Student: The target is coenzyme F420H(2) oxidase (FprA) from Methanobrevibacter arboriphilus, in this sequence: VTIVYDTMHYSTQKMAHEIAEGIMAEGYDVEMFFLHEDERSEIVKSILDSKAIAIGAPTINDEPYPSIGDLMYYLKGLRFERTGIKRKAVTFGSMGGKGGTPASLGKDLGEYGFDVVDTCEVYYVPDEEENKACFKLGQKLVEEAKKI
The starting binder is an antibody Fv, numbered sequentially along each chain: VH: QVQLVQSGAEVKKPGASVKVSCKASGYTFTHYYIHWVRQAPGQGLEWMGKINPSNGSTKYAPRLQDRVTMTRDTSTSTVYMELSSLRSEDTAVYYCARVYYQGSGFDYWGQGTTVTVSS VL: DVVMTQSPLSLPVTLGQPASISCKSSQSLVYSYGMTYLNWFQQRPGQSPRRLIYEVSNLDSGVPDRFSGSGSGTDFTLKISRVEAEDVGVYYCMQGTHHPYTFGQGTRLEIK

A model of the two together, with the target as the first chain:
């Protein structure tokens, strides 16, 4: 399972970590990528080798973070709908205002050929229940991926 | 109790290679990048590169990229840094360090590994 | 590569007096959301470096509040309001906005 995220502080990273813990609790490996630190070619290679992905970004000024937009444009060009595999996906993010980034990303991924199973969005920093929800999201992602 | 414990001091001849280990404990190893920083005697700090333990991907400082290799073993929570074609100017203390989140600097450092390159 | 320039490089200070260290970068350290990844480290004699401040002005856990950081864009400052004997060491700024990460040359703080 591949997790790709960007973050302003640690909120989206904390969500990514909890999703990863849920996946690993089900006995599956996770490759995690932070867009600022990791190479796009390695991210795409991991996604192509995976049945399930999680993509996360914060919302700023009611818009998705620009670096995640660059990745989404690149994924569009790869035409995942042609691979014969309908990969499972979840989206996640933190917000300080209106929000909506996870839903927007999910819509785009659906158009690119992914089966978006669920989304998770939190206000600022995830609390204990929101951390548990992210953990369960990881478990759900794997559960859905097994149906492929 | 996050800890990064490095392998012991090494003495090498010019042209040899050295491989330094960094064993992590007290946290989920695959969640945080490990970086390597070195310090020649009496000199400042030099960033050497980083590794993402979850996927093994690396990025190296351009000055070193043809001689440095970083790897990890997730089963032992250990990162390795190998520097080849050693020169006397590679004599330094080598540190591994953890990044809590990207860009925020290094919140935990290993104890350092002295590598001495002498003829 | 982003060049980080510290001044002064040697800083003798009388106990109890303030100290100030400047760090200037050759490029803006502002990331996409306005985040600025400028960090400060202390290295006491014979020890590994220790992070003091992250993201310009946030004190790391266990760091005394006599330390403070400020600045923006390309100009940054570390201040010690009252220098104590335990503050002897070398102080480094580091930028994490651009790869490769780069450090300043270091400022050696000594007690007069």
């Amino acid at each position: 399972v591949t997790i790709v995220y960007d973050t302003m502080h640690y909120s989206t990273q904390k969500m990514a970590h909890e999703i990863a813990e849920g996946i690993m609790a089900e006995g599956y490996d996770v490759e995690m990528f932070f867009l600022h630190e990791d190479e796009r070619s390695e991210i795409v290679k991991s996604i192509l080798d995976s049945k399930a992905i999680a993509i996360g970004a914060p919302t700023i000024n009611d818009e998705p973070y620009p670096s995640i937009g660059d990745l989404m444009y690149y994924l569009k060009g790869l035409r995942f709908e042609r691979t014969g595999i309908k990969r499972k996906a979840v989206t996640f993010g933190s917000m300080g205002g209106k929000g909506g980034t996870p839903a927007s990303l999910g819509k785009d991924l659906g158009e690119y050929g992914f089966d978006v199973v669920d989304t998770c969005e939190v206000y600022y920093v995830p609390d204990e229940e929101e951390n548990k929800a992210c953990f369960k999201l990881g478990q759900k992602l794997v559960e859905e991926a097994k149906k492929i | 109790q996050v800890q990064l414990v490095q392998s012991g001091a090494e003495v090498k001849k010019p042209g040899a290679s050295v491989k330094v280990s960094c064993k992590a404990s007290g946290y989920t190893f695959t969640h945080y990048y490990i970086h390597w920083v070195r310090q020649a005697p009496g000199q400042g700090l030099e960033w050497m590169g980083k590794i993402n333990p979850s996927n093994g991907s690396t990025k190296y400082a351009p000055r070193l990229q043809d001689r440095v290799t970083m790897t990890r073993d997730t089963s032992t929570s250990t990162v390795y840094m190998e520097l080849s074609s050693l020169r006397s100017e590679d004599t330094a203390v080598y540190y591994c360090a953890r990044v809590y989140y990207q860009g925020s600097g290094f919140d935990y450092w290993g104890q350092g590994t002295t590598v001495t390159v002498s003829s | 590569d982003v060049v980080m320039t510290q001044s002064p490089l040697s800083l003798p200070v009388t106990l109890g007096q303030p100290a100030s260290i400047s760090c200037k970068s050759s490029q803006s350290l502002v990331y996409s959301y306005g985040m600025t990844y400028l960090n400060w480290f202390q290295q006491r004699p014979g020890q590994s470096p220790r992070r003091l401040i992250y993201e310009v002005s946030n004190l790391d856990s266990g760091v005394p509040d006599r330390f403070s950081g400020s600045g923006s864009g390309t100009d940054f400052t570390l201040k010690i309001s009252r220098v104590e004997a335990e503050d002897v060491g070398v102080y480094y700024c580091m930028q994490g906005t651009h790869h490769p990460y780069t450090f300043g040359q270091g400022t050696r703080l000594e007690i007069k």
How does it sit on the target?

Tutor: All structures and mutation effects here come from computational prediction, not measurement. VH CDR-H2 faces an acidic target loop, Glu37, Asp38 and Glu39, and the neighbouring strand. CDR-H1 meets target His17 and Glu21 on a helix, while CDR-H3 and the VL loops cover the regions around target Met8 and His36.

Student: VH Lys50 forms a salt bridge with target Glu37, which VL His99 in CDR-L3 hydrogen-bonds. Would you expect VH K50H with VL H99R to help engagement?

Tutor: No, it should hinder engagement. The model cannot place this variant reliably. Shorter, mostly neutral histidine may forfeit the salt bridge, but either mutation could be responsible.

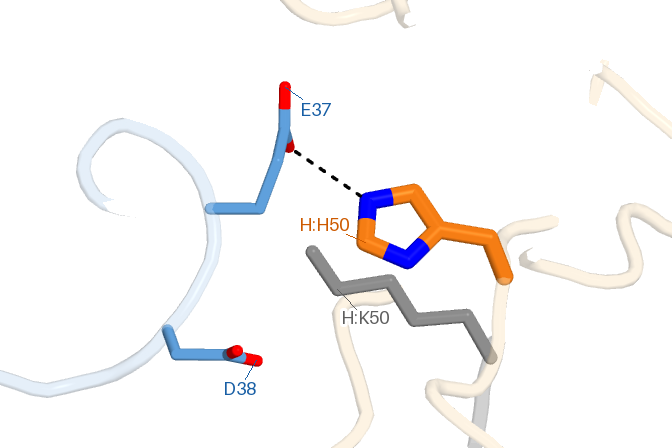
VH K50H beside target Glu37 and Asp38, with the old side chain gray, the new one orange and target residues blue. Throughout, dashed lines are the polar contacts of just the one model drawn; the description keeps to bonds found in a majority of the models.

Student: VH Thr28 in CDR-H1 hydrogen-bonds to target Glu21. What is the expected outcome of VH T28N with VH K50N, again replacing the lysine at target Glu37?

Tutor: Probably unchanged binding, so the start remains the incumbent. Each asparagine hydrogen-bonds to its predecessor's partner, and new contacts from VH His31 and Lys59 may offset the missing salt bridge.

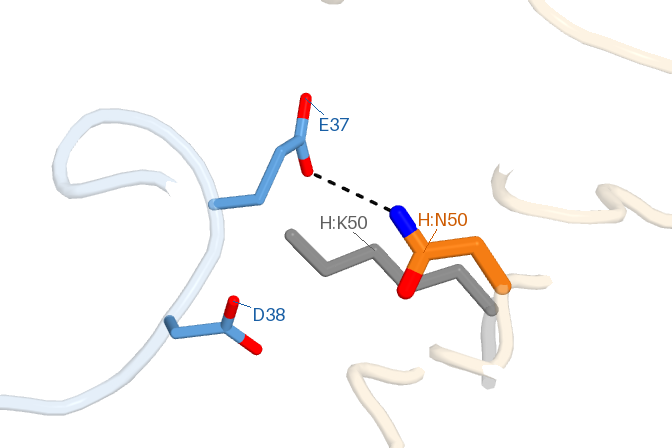
VH K50N beside target Glu37 and Asp38.

Student: VH Tyr101 in CDR-H3 rests against target His9 and Tyr10, and VL Glu55 in CDR-L2 hydrogen-bonds to that histidine. Is VH Y101H with VL E55N likely to gain or lose affinity?

Tutor: Likely neither; predicted affinity holds, and the incumbent stays. With no dependable structure, contacts cannot explain the tolerance.

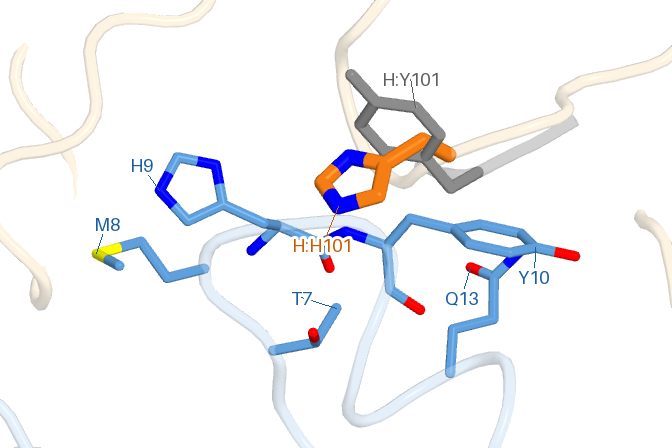
VH Y101H among target Thr7, Met8, His9, Tyr10 and Gln13.

Student: VL Met35 in CDR-L1 lies against target Met8 and His9. Does VL M35K, together with VH K50R opposite target Glu37, reduce the binder's hold?

Tutor: No, the predicted hold becomes firmer, making this the incumbent. VH Arg50 keeps a hydrogen bond to the target's Glu37 backbone and forms salt bridges with both Glu37 and Asp38. VL Lys35 hydrogen-bonds to the backbone of target Met8. Arginine's broad guanidinium group plausibly suits two adjacent acids, though the mutations' contributions are not separated.

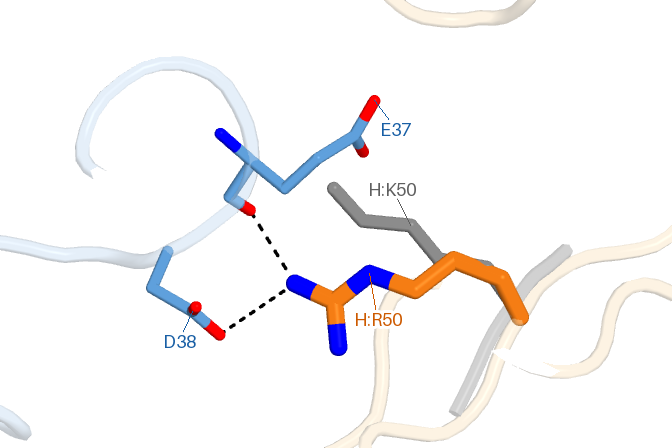
VH K50R beside target Glu37 and Asp38.

Student: What would you expect from VH R50K with VL K35L, changing the residues that make that double salt bridge and the bond to target Met8?

Tutor: Expect much weaker binding. No reliable pose emerges, but leucine's side chain cannot donate a hydrogen bond, and lysine in the starting design bridges only one acid.

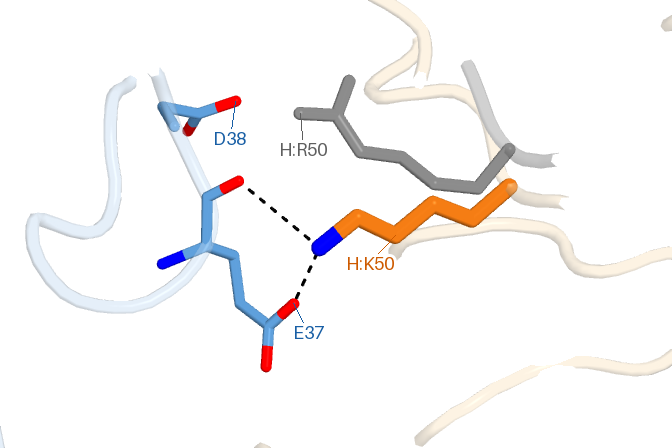
VH R50K beside target Glu37 and Asp38.

Student: VH Lys59 in CDR-H2 pairs with target Glu39 and hydrogen-bonds to the Glu37 backbone. Suppose VH K59Q were present, with VH R50K at the double bridge. Would the binder be poorer?

Tutor: Yes, it is predicted to be far poorer. Its placement is uncertain, but I suspect both mutations loosen the grip on the acidic loop, glutamine by removing a positive charge.

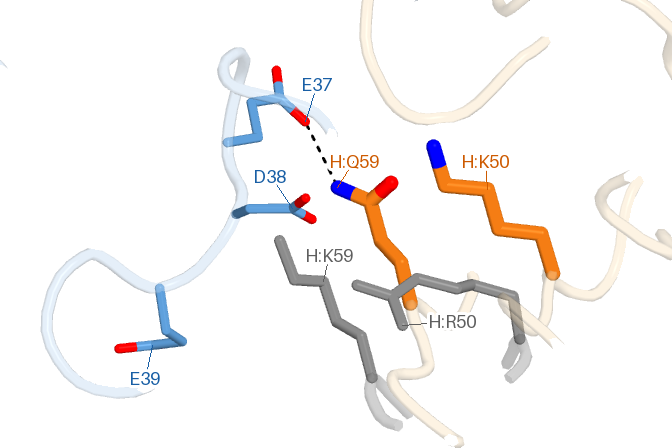
VH K59Q and R50K beside target Glu37, Asp38 and Glu39.

Student: Back at the contacts with target Glu37, Asp38 and Met8, would VH R50K with VL K35A help engagement?

Tutor: No, it should hinder engagement severely. There is no trustworthy structure to inspect. Small alanine fares much like bulky leucine, suggesting that size at VL position 35 matters less than losing its lysine, the VH arginine, or both.

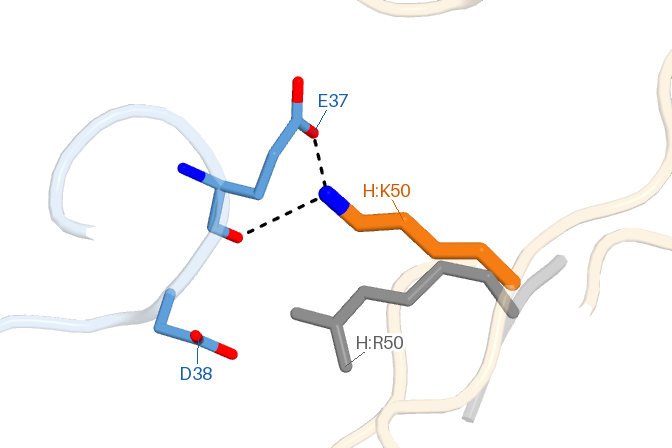
VH R50K near target Glu37 and Asp38.

Student: VL Tyr31 in CDR-L1 leans on target His36. What outcome is expected from VL Y31S, with VH R50K again replacing the arginine between the two acids?

Tutor: Probably greatly diminished binding. Serine cannot supply a ring's packing surface, but the pose is unresolved, and the accompanying arginine loss obscures what the tyrosine is worth.

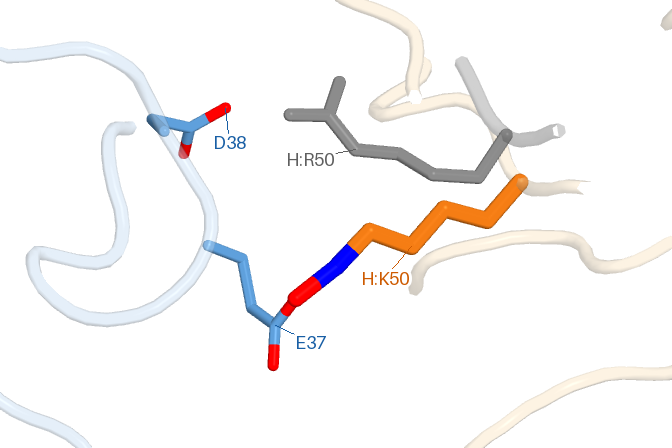
VH R50K with target Glu37 and Asp38.

Student: VH His31 in CDR-H1 touches and hydrogen-bonds to target His17 and Glu21. Assess whether VH H31G, plus VH R50K at the acidic loop, gains or loses affinity.

Tutor: It is predicted to lose a great deal, again without a clear pose. Glycine may give up the helix packing and make the loop floppier. Still, every variant carrying VH R50K falls sharply, which points to the arginine without isolating it.

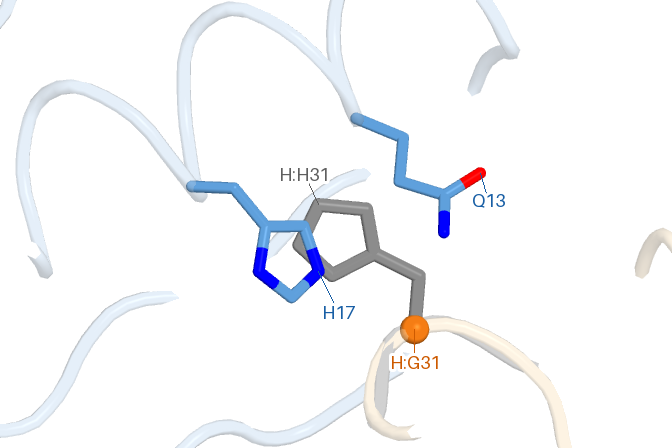
VH H31G near target Gln13 and His17, with the old binder laid onto the new pose.

Student: VH Asn55 in CDR-H2 sits against target Glu31 and Phe33 and bonds to the Met32 backbone. VL His99 hydrogen-bonds to target Glu37. Does VH N55S with VL H99R reduce the hold?

Tutor: No, the modelled hold tightens, and both mutations join the incumbent. VH Ser55 keeps the packing without the backbone bond, while VL Arg99 forms a salt bridge with target Glu37. The added charge may outweigh several lost hydrogen bonds, including one from VL Tyr101 to the same acid. Yet VL H99R also appears in the poorer variant with VH K50H, so its value may depend on its neighbours, or the serine may contribute.

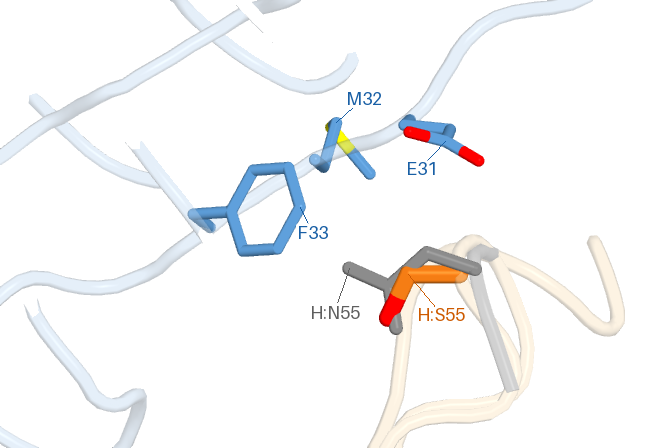
VH N55S beside target Glu31, Met32 and Phe33.

Student: VH Gln102 in CDR-H3 now touches only target Phe34. What would you expect from VH Q102M?

Tutor: Expect roughly unchanged binding, so glutamine stays. Methionine reaches target His36 as well as Phe34, but VH Tyr101 trades bonds to the target backbone at Met8 and His9 for a bond at Thr7. Gains and losses may cancel.

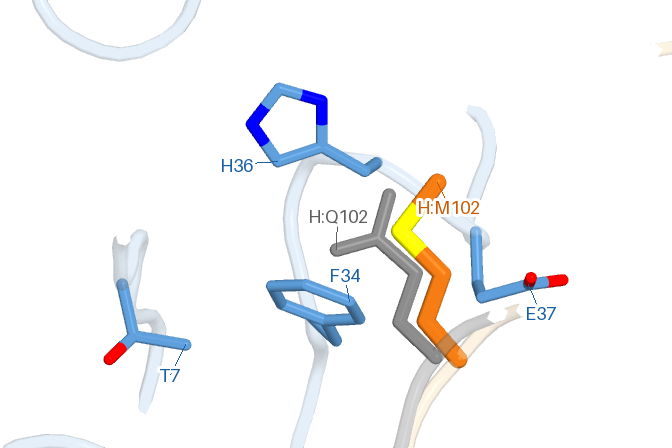
VH Q102M among target Thr7, Phe34, His36 and Glu37.

Student: Suppose VH K59N alone replaced the lysine holding target Glu39 and the Glu37 backbone. Would this be a poorer binder?

Tutor: Yes, a poorer one by prediction. Asparagine only grazes target Glu39, and both the salt bridge and the backbone bond disappear. Despite some new contacts elsewhere, this position seems to need lysine's reach, charge, or both.

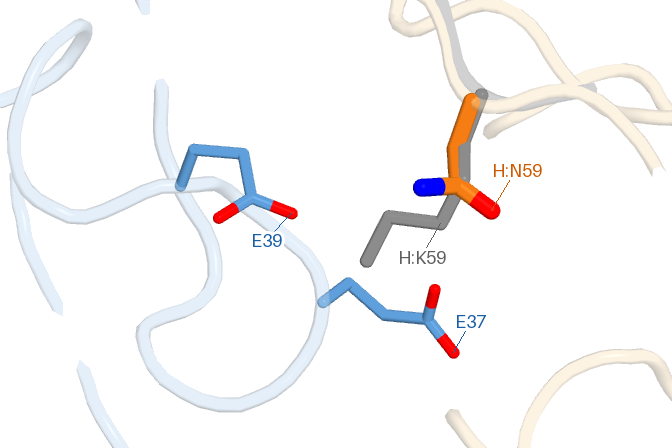
VH K59N beside target Glu37 and Glu39.

Student: Returning to the glutamine against target Phe34, would you expect VH Q102W to help engagement?

Tutor: Yes, it is predicted to help, and this becomes the incumbent. Tryptophan lies against target Phe34, His36 and Glu37 and hydrogen-bonds to that glutamate. VH Tyr101 gains the bond to target Thr7 while keeping its others. The indole offers a broad aromatic face and a hydrogen-bond donor, which may explain its advantage over methionine.

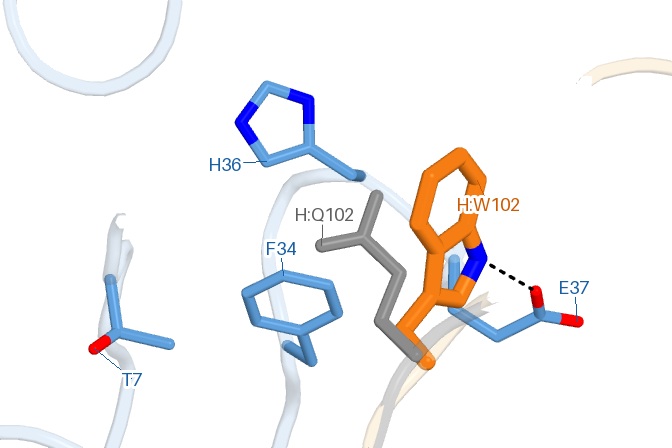
VH Q102W among target Thr7, Phe34, His36 and Glu37.

Student: VH Lys59 still engages target Glu39 and the Glu37 backbone. What is the expected outcome of VH K59H?

Tutor: Probably diminished binding. Histidine merely brushes target Glu37, and the salt bridge is gone. As with asparagine, VH Ser57 also loses its hydrogen bond to target Glu42. Both results suggest that a shorter, largely uncharged side chain serves poorly here.

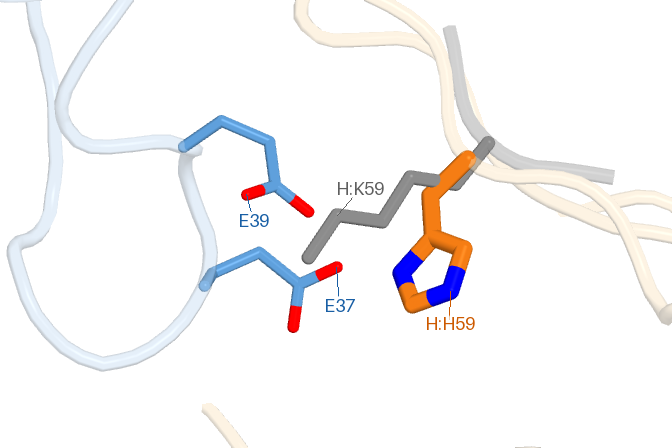
VH K59H beside target Glu37 and Glu39.

Student: Which design is best overall?

Tutor: The one carrying VH K50R, N55S and Q102W with VL M35K and H99R. Its predicted binding is far better than the start's, although confidence in the interface is only moderate. Its sequence is: VH: QVQLVQSGAEVKKPGASVKVSCKASGYTFTHYYIHWVRQAPGQGLEWMGRINPSSGSTKYAPRLQDRVTMTRDTSTSTVYMELSSLRSEDTAVYYCARVYYWGSGFDYWGQGTTVTVSS VL: DVVMTQSPLSLPVTLGQPASISCKSSQSLVYSYGKTYLNWFQQRPGQSPRRLIYEVSNLDSGVPDRFSGSGSGTDFTLKISRVEAEDVGVYYCMQGTHRPYTFGQGTRLEIK

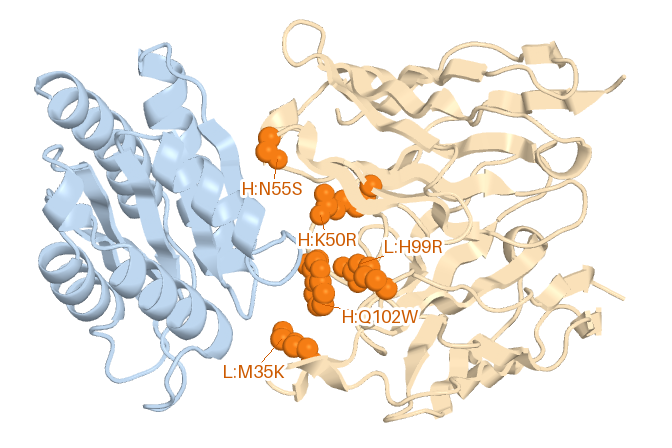
The whole final complex, with the target pale blue, the binder pale orange and side chains that differ from the start as orange spheres.

Student: What does this target want from a binder?

Tutor: The predictions favor long, positive side chains around its acidic loop: VH Arg50 at target Glu37 and Asp38, VH Lys59 at target Glu39, and VL Arg99 at target Glu37. They also favor tryptophan at VH position 102, against target Phe34 and His36. Single mutations support VH Lys59 and Trp102, whereas the arginines' case rests on paired changes. So does the case for VH Ser55 and VL Lys35, and that lysine makes no direct contact in the final model.

Around this core, VH His31 holds the helix, VH Tyr33 meets target Phe34 and Asp38, and VL Tyr31 covers target His36, though their individual importance is unsettled. The predictions argue against shorter, neutral residues at VH position 59 and against combinations that return VH Arg50 to lysine.